User: The target is coenzyme PQQ synthesis protein D from unclassified Planctomycetota.

Target sequence: MVTSQTCLRLGDDVSFESMGNDQGSVILSLGSGYLYTCNDTTAAFLSELDGRRTVGAVVTALEARFAVERERLESDLLALAEELLAERIVAVVS

Starting nanobody, numbered sequentially: QVQLVESGGGLAKPGGSLRLSCVATGTIKRIVRMGWYRQAPGKDRELVAEITSDGSTNYADSVKGRFTISRDDAKNAVYLQMSDLKSEDTAVYYCNIIALLAPDGFDLRVYYWGQGTRVTVSS

Co-folded model of the target and the binder:
């Protein structure tokens, strides 16, 4: 379960590329072979993952950009992180 | 792992009918869209038919009135009824399912594709 104290990094077998022109990003999982798309908001979260900061610290870094109250942003990012982890797009740093 | 398994392709005569089926082997949450694409040799993959979660359909002009897309949500299945088949319908047909994985505002979509089923219409 992902919490605000969890540290995440991009998965080892994942390619993450911008499509440009506000078209979001493409994610390819080499392990599963699945293709994903995401919007710029999800891409921003993925781009902040460095394997050192907690999710809580990443929320703080993004807070000014999304114009929502912190509690809502954190809840949404924790839910997003759970889905990314289930898809192996991200990994927990132990 | 989700796999899409197409079936129902084969050989047909002009004016004949085929029914394509596509069934997912796992659970897929929050399906946004299901569809069929086709690719003839030497040509680009093209949309044939799609159906959205609200039941709205869209068809390529070349198949309107001849093909019908339908879905069975309980089975995560999509079907293509093909009638009045023509030689230009000869192609490999691919199933596609698009699902939404993230909360609103954090749009994350996964694209599932089948391996394809061959349809040959010979005059």
């Amino acid at each position: 379960m992902v919490t605000s104290q969890t540290c995440l990094r991009l998965g080892d077998d994942v390619s993450f590329e911008s499509m440009g022109n506000d078209q979001g990003s493409v994610i390819l999982s080499l392990g599963s072979g699945y293709l994903y798309t995401c919007n710029d908001t999800t891409a921003a979260f993925l781009s902040e993952l460095d394997g050192r900061r907690t999710v809580g610290a990443v929320v703080t870094a993004l807070e000014a950009r999304f114009a929502v109250e912190r509690e809502r942003l954190e809840s949404d990012l924790l839910a997003l992180a759970e889905e990314l982890l289930a898809e192996r797009i991200v990994a927990v740093v132990s | 792992q989700v796999q899409l398994v197409e079936s129902g392709g084969g050989l047909a005569k002009p004016g004949g009918s085929l029914r394509l089926s596509c069934v997912a082997t796992g659970t897929i949450k929050r399906i946004v869209r299901m569809g069929w694409y086709r690719q003839a040799p030497g040509k680009d993959r093209e949309l044939v038919a799609e159906i959205t979660s609200d039941g709205s359909t869209n068809y390529a002009d070349s198949v309107k009135g001849r093909f019908t897309i339908s879905r069975d949500d309980a089975k995560n299945a999509v079907y293509l009824q093909m009638s009045d088949l023509k030689s230009e319908d000869t192609a490999v047909y691919y199933c596609n399912i698009i699902a939404l994985l993230a909360p609103d505002g954090f749009d994350l979509r996964v694209y599932y594709w089948g391996q394809g089923t061959r349809v040959t219409v010979s005059s």

Nothing is measured in a lab: all structures and effects come from computational predictions of the interface.

What do A102H and G105P do together in the binder's CDR3?

Advisor: Predicted binding is essentially unchanged. His102 rests against target Leu80, which alanine only grazes, and Pro105 keeps glycine's backbone hydrogen bond to target Asn39. The extra packing brings no clear benefit, so the starting design remains the parent sequence.

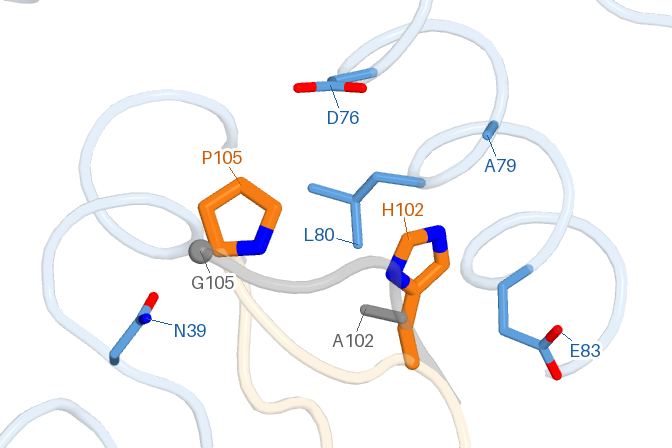
Binder A102H and G105P near target Asn39 and Leu80, with old side chains gray, new ones orange and target residues blue. Only one of the repeated predictions is pictured each time, with dashes for its possible hydrogen bonds; the text goes by what most predictions agree on, which may be fewer bonds.

User: What about D104E?

Advisor: Predicted binding is improved. This CDR3 side chain keeps its negative charge and grows by one carbon. Neither version makes a steady contact with the target, so the contacts don't explain the gain. This mutant becomes the parent sequence.

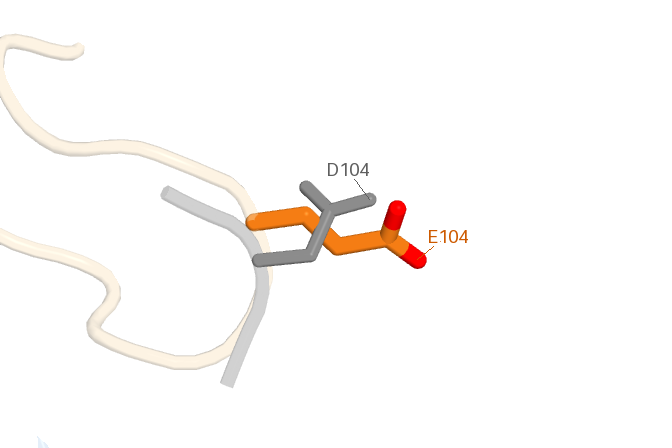
Binder D104E, with no target residue near enough to draw.

User: And adding A102H alone?

Advisor: The calculation strongly disfavors it. In place of alanine's light touch, His102 lies against the target helix at Ala79, Leu80 and Glu83 and hydrogen-bonds to the Leu80 backbone. Binder Phe106 loses a backbone hydrogen bond to target Asn39, so the loop may shift, but the cause of the drop is unclear. The mutation is not kept.

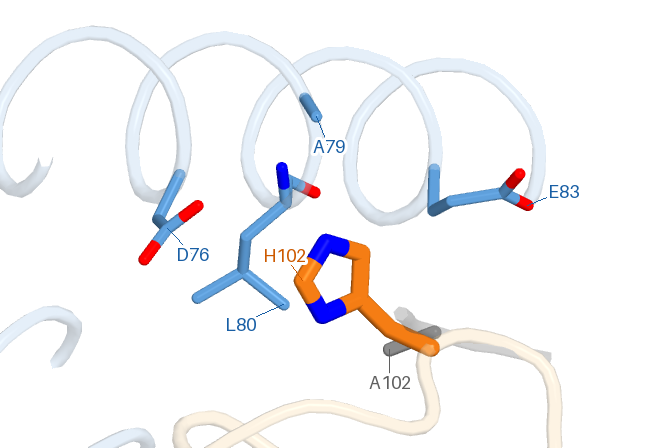
Binder A102H beside target Ala79, Leu80 and Glu83.

User: How does L108Y fare?

Advisor: Predicted affinity is far lower. Binder Leu108 nestles against target Tyr36 and Leu84, whereas the mutant cannot be placed reliably, leaving its contacts unknown. Tyrosine may be too bulky for this hydrophobic patch, and leucine stays.

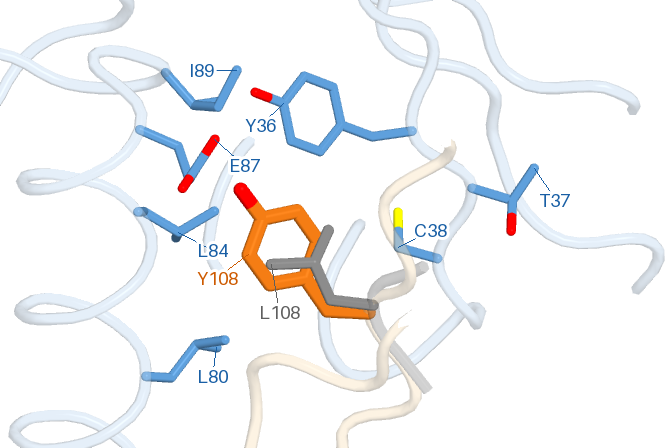
Binder L108Y among target Tyr36, Leu80 and Leu84.

User: What happens with D107L and R109Y?

Advisor: Predicted binding is reduced. Binder Leu107 touches target Asn39 as aspartate does, and binder Tyr109 retains arginine's backbone pairing with target Thr37. These contacts don't account for the loss, and neither mutation can be blamed separately. Both are dropped.

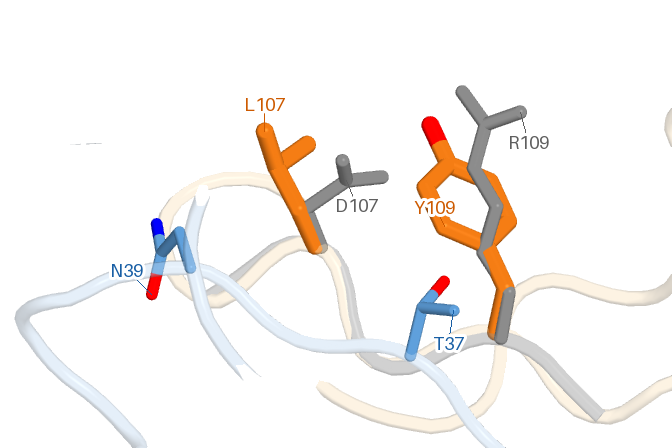
Binder D107L and R109Y alongside target Thr37 and Asn39.

User: And L101V?

Advisor: Predicted affinity is about the same. Like leucine, valine at this CDR3 position reaches target Tyr36 and Glu87, suggesting that a smaller hydrophobic side chain suffices. The parent sequence keeps Leu101.

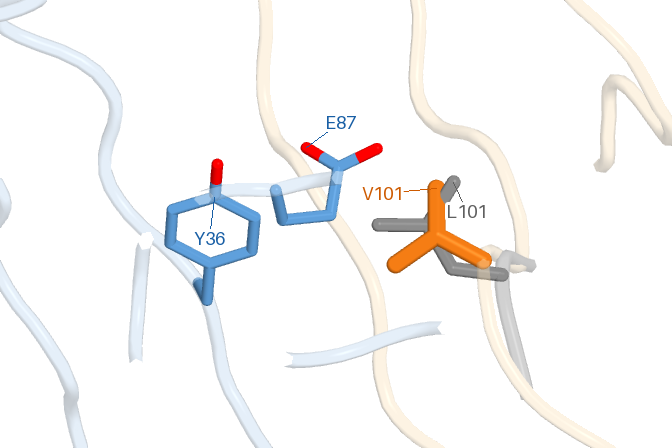
Binder L101V next to target Tyr36 and Glu87.

User: What do A102H and G105P do now that the binder carries Glu104?

Advisor: The pair is favored by the calculation. His102 goes beyond alanine's glancing contact, packing against target Ala79 and Leu80 and hydrogen-bonding to the target's Asp76 backbone. The Pro105 backbone bonds to target Thr41 as well as Asn39, and binder Glu104 now hydrogen-bonds to Asn39 too.

Since A102H alone does badly on this same parent sequence, proline makes the difference, perhaps by stiffening the loop in a shape that accommodates histidine. The pair is neutral with Asp104, so the benefit also appears to depend on the longer glutamate. Both mutations join the parent sequence.

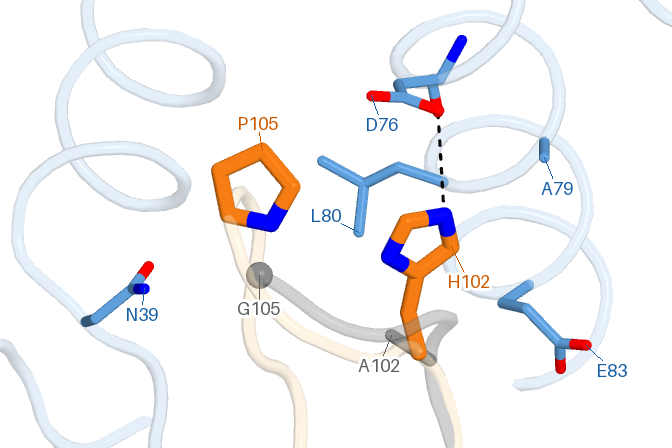
Binder A102H and G105P near target Asn39, Asp76, Ala79 and Leu80.

User: What does P105D do?

Advisor: Predicted binding is sharply reduced. The backbone bonds to target Asn39 and Thr41 survive, but the new carboxylate sits near target Asp76, where like charges probably repel. Binder Glu104 also loses its bond to Asn39. Proline stays.

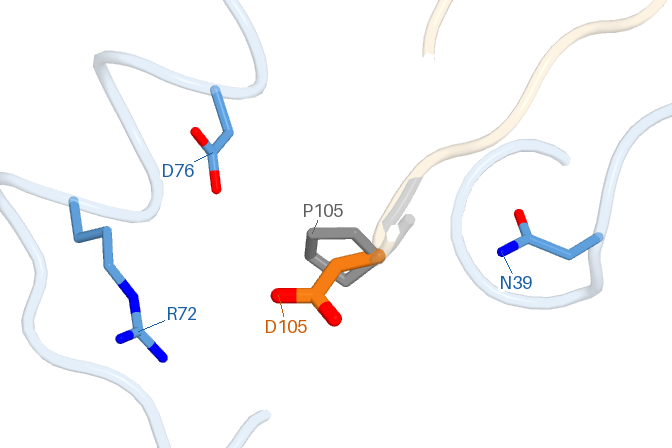
Binder P105D with target Asn39, Arg72 and Asp76.

User: And P105L?

Advisor: Predicted affinity is lower. Leucine adds packing against target Val68, Leu73 and Asp76, yet the hydrogen bonds from binder Glu104 to target Asn39 and from binder Phe106 to target Thr42 disappear. Both replacements suggest that proline's restraint on the loop matters, and the parent sequence retains it.

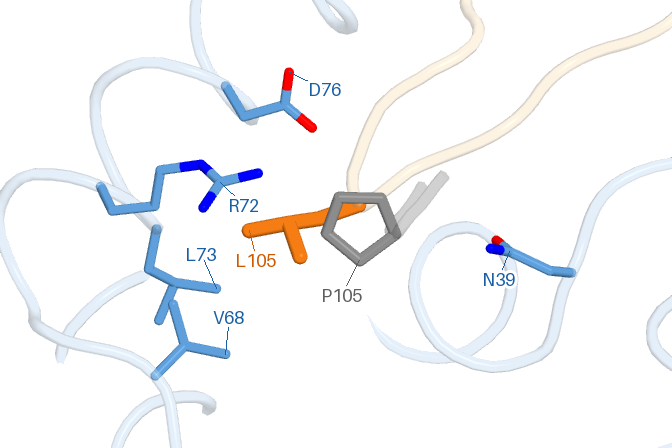
Binder P105L near target Val68, Leu73 and Asp76.

User: How about Y112V, at the end of CDR3?

Advisor: It is disfavored by the calculation. Binder Tyr112 leans on target Tyr34, which the short valine scarcely reaches, and neighboring binder Tyr111 loses its hydrogen bond to target Thr37. The ring may steady this end of the loop, and it is kept.

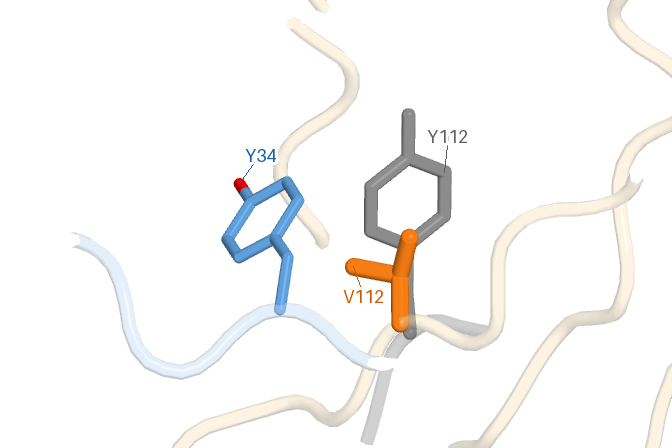
Binder Y112V beside target Tyr34.

User: What about L101H with H102F?

Advisor: Predicted affinity is much lower. Binder His101 gains a hydrogen bond to target Glu83 but gives up leucine's contact with target Tyr36. Binder Phe102 still covers target Ala79 and Leu80, but its ring cannot make histidine's hydrogen bond to the Asp76 backbone. Either loss could matter, and neither mutation is carried forward.

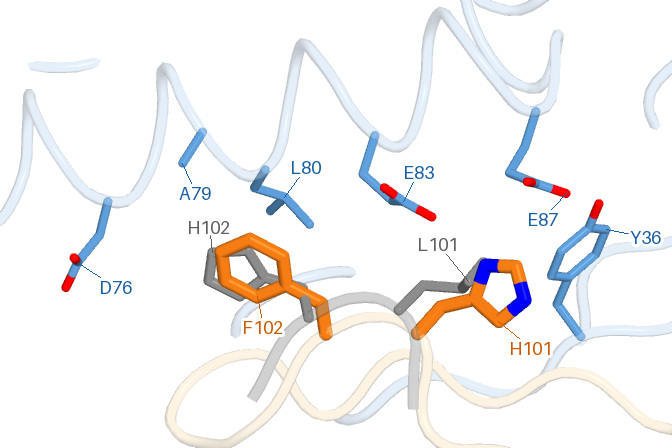
Binder L101H and H102F among target Tyr36, Asp76, Leu80 and Glu83.

User: And D54G, in CDR2?

Advisor: Predicted binding is effectively unchanged. Neither aspartate nor glycine steadily touches the target, which fits a position outside the interface. The parent sequence stays as it is.

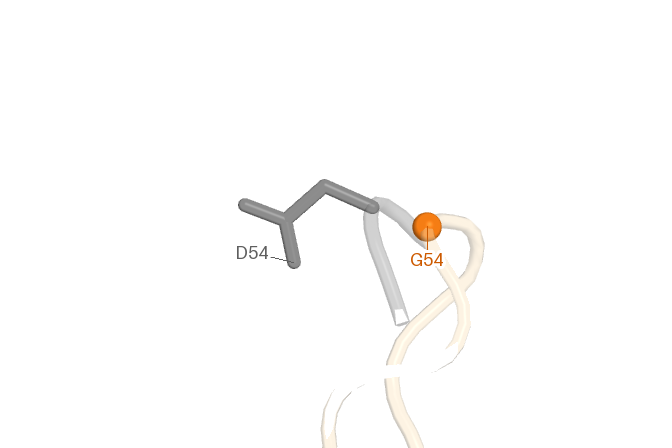
Binder D54G, with no target residue close enough to show.

User: What does Y112M do?

Advisor: Predicted binding is reduced. Methionine preserves packing against target Tyr34, but binder Tyr111 again loses its bond to target Thr37. Taken with valine, this suggests that a flat aromatic ring supports the local geometry better than an aliphatic chain. Tyr112 remains.

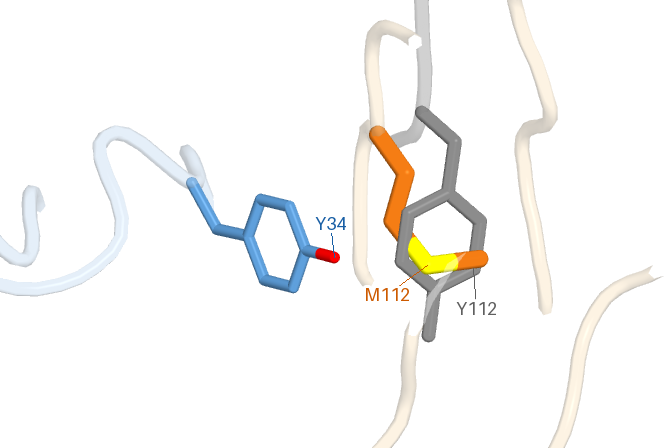
Binder Y112M next to target Tyr34.

User: How does the mutant with F106H and D107N fare?

Advisor: It is heavily disfavored by the calculation. Binder Phe106 sits among target Thr41, Leu73, Asp76, Leu77 and Leu80. The more polar histidine hydrogen-bonds to Thr41 but keeps only the Leu80 packing. Binder Asn107 loses aspartate's backbone bonds to target Asn39 and Thr42 and merely brushes the surface. The segment seems to loosen, though the two effects cannot be separated. Both mutations are discarded.

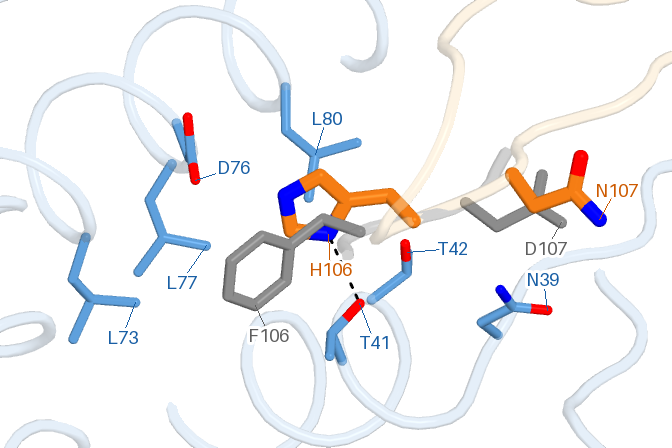
Binder F106H and D107N amid target Asn39, Thr41, Leu73, Leu77 and Leu80.

User: And F106W with L108T?

Advisor: Predicted binding is greatly reduced. Binder Trp106 retains phenylalanine's contacts, reaches target Phe66 and hydrogen-bonds to target Asp76. Binder Thr108, however, trades leucine's contacts with target Tyr36, Leu80 and Leu84 for Cys38 alone. Lost hydrophobic packing is a plausible cause, though tryptophan's bulk may contribute. Neither is kept.

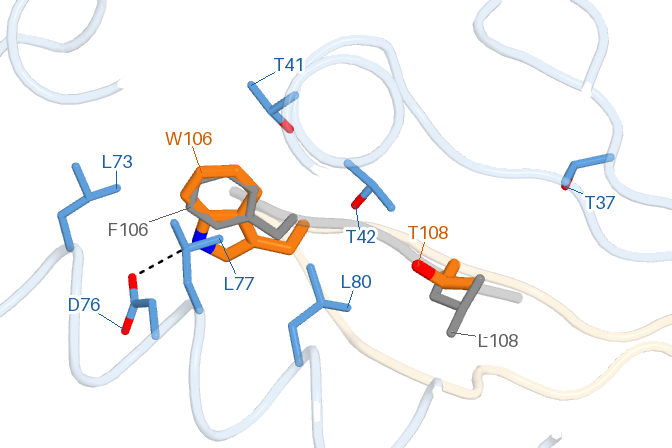
Binder F106W and L108T near target Thr41, Leu73, Asp76 and Leu80.

User: What about D107E?

Advisor: Predicted affinity holds about level. Glutamate keeps the charge, the packing against target Asn39 and the bonds to target Asn39 and Thr42. Those bonds use the binder's backbone, which may be why the extra length matters little. Asp107 stays.

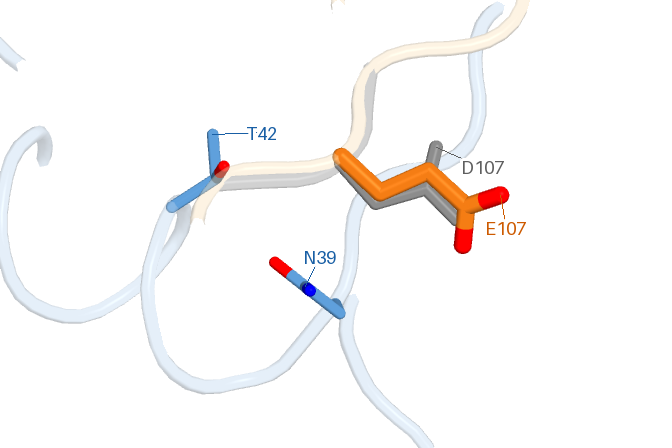
Binder D107E beside target Asn39 and Thr42.

User: Which design is best overall, and what does this target want from a binder?

Advisor: The best carries A102H, D104E and G105P, and has higher predicted affinity than the start: QVQLVESGGGLAKPGGSLRLSCVATGTIKRIVRMGWYRQAPGKDRELVAEITSDGSTNYADSVKGRFTISRDDAKNAVYLQMSDLKSEDTAVYYCNIIALLHPEPFDLRVYYWGQGTRVTVSS

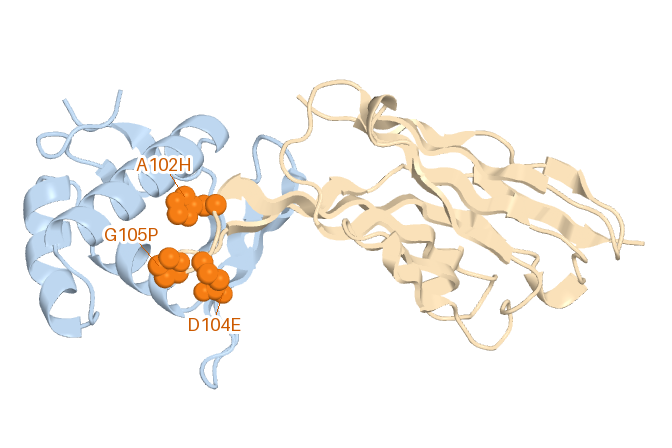
The final complex, with the target pale blue, the binder pale orange and side chains that differ from the start as orange spheres.

The predictions favor a CDR3 that pairs its backbone with the target's while covering the nearby hydrophobic surface. Binder Asp107, Arg109 and Tyr111 pair with target Asn39, Thr37 and Leu35, respectively. The favored packing comes from a nonpolar aromatic ring at binder position 106, leucine at 108, leucine or valine at 101, and tyrosine at 112. Histidine at 102 is favored only in combination with Glu104 and Pro105, while position 107 accepts either acidic residue.

The calculations argue against replacing binder Pro105, especially with a negative charge near target Asp76, against tyrosine at 108, and against removing the ring at 112. Polar replacements at 101, 106 and 108 also look risky, although that evidence comes from double mutants. Extra contacts alone are a poor guide, since several mutants gain them while predicted binding falls.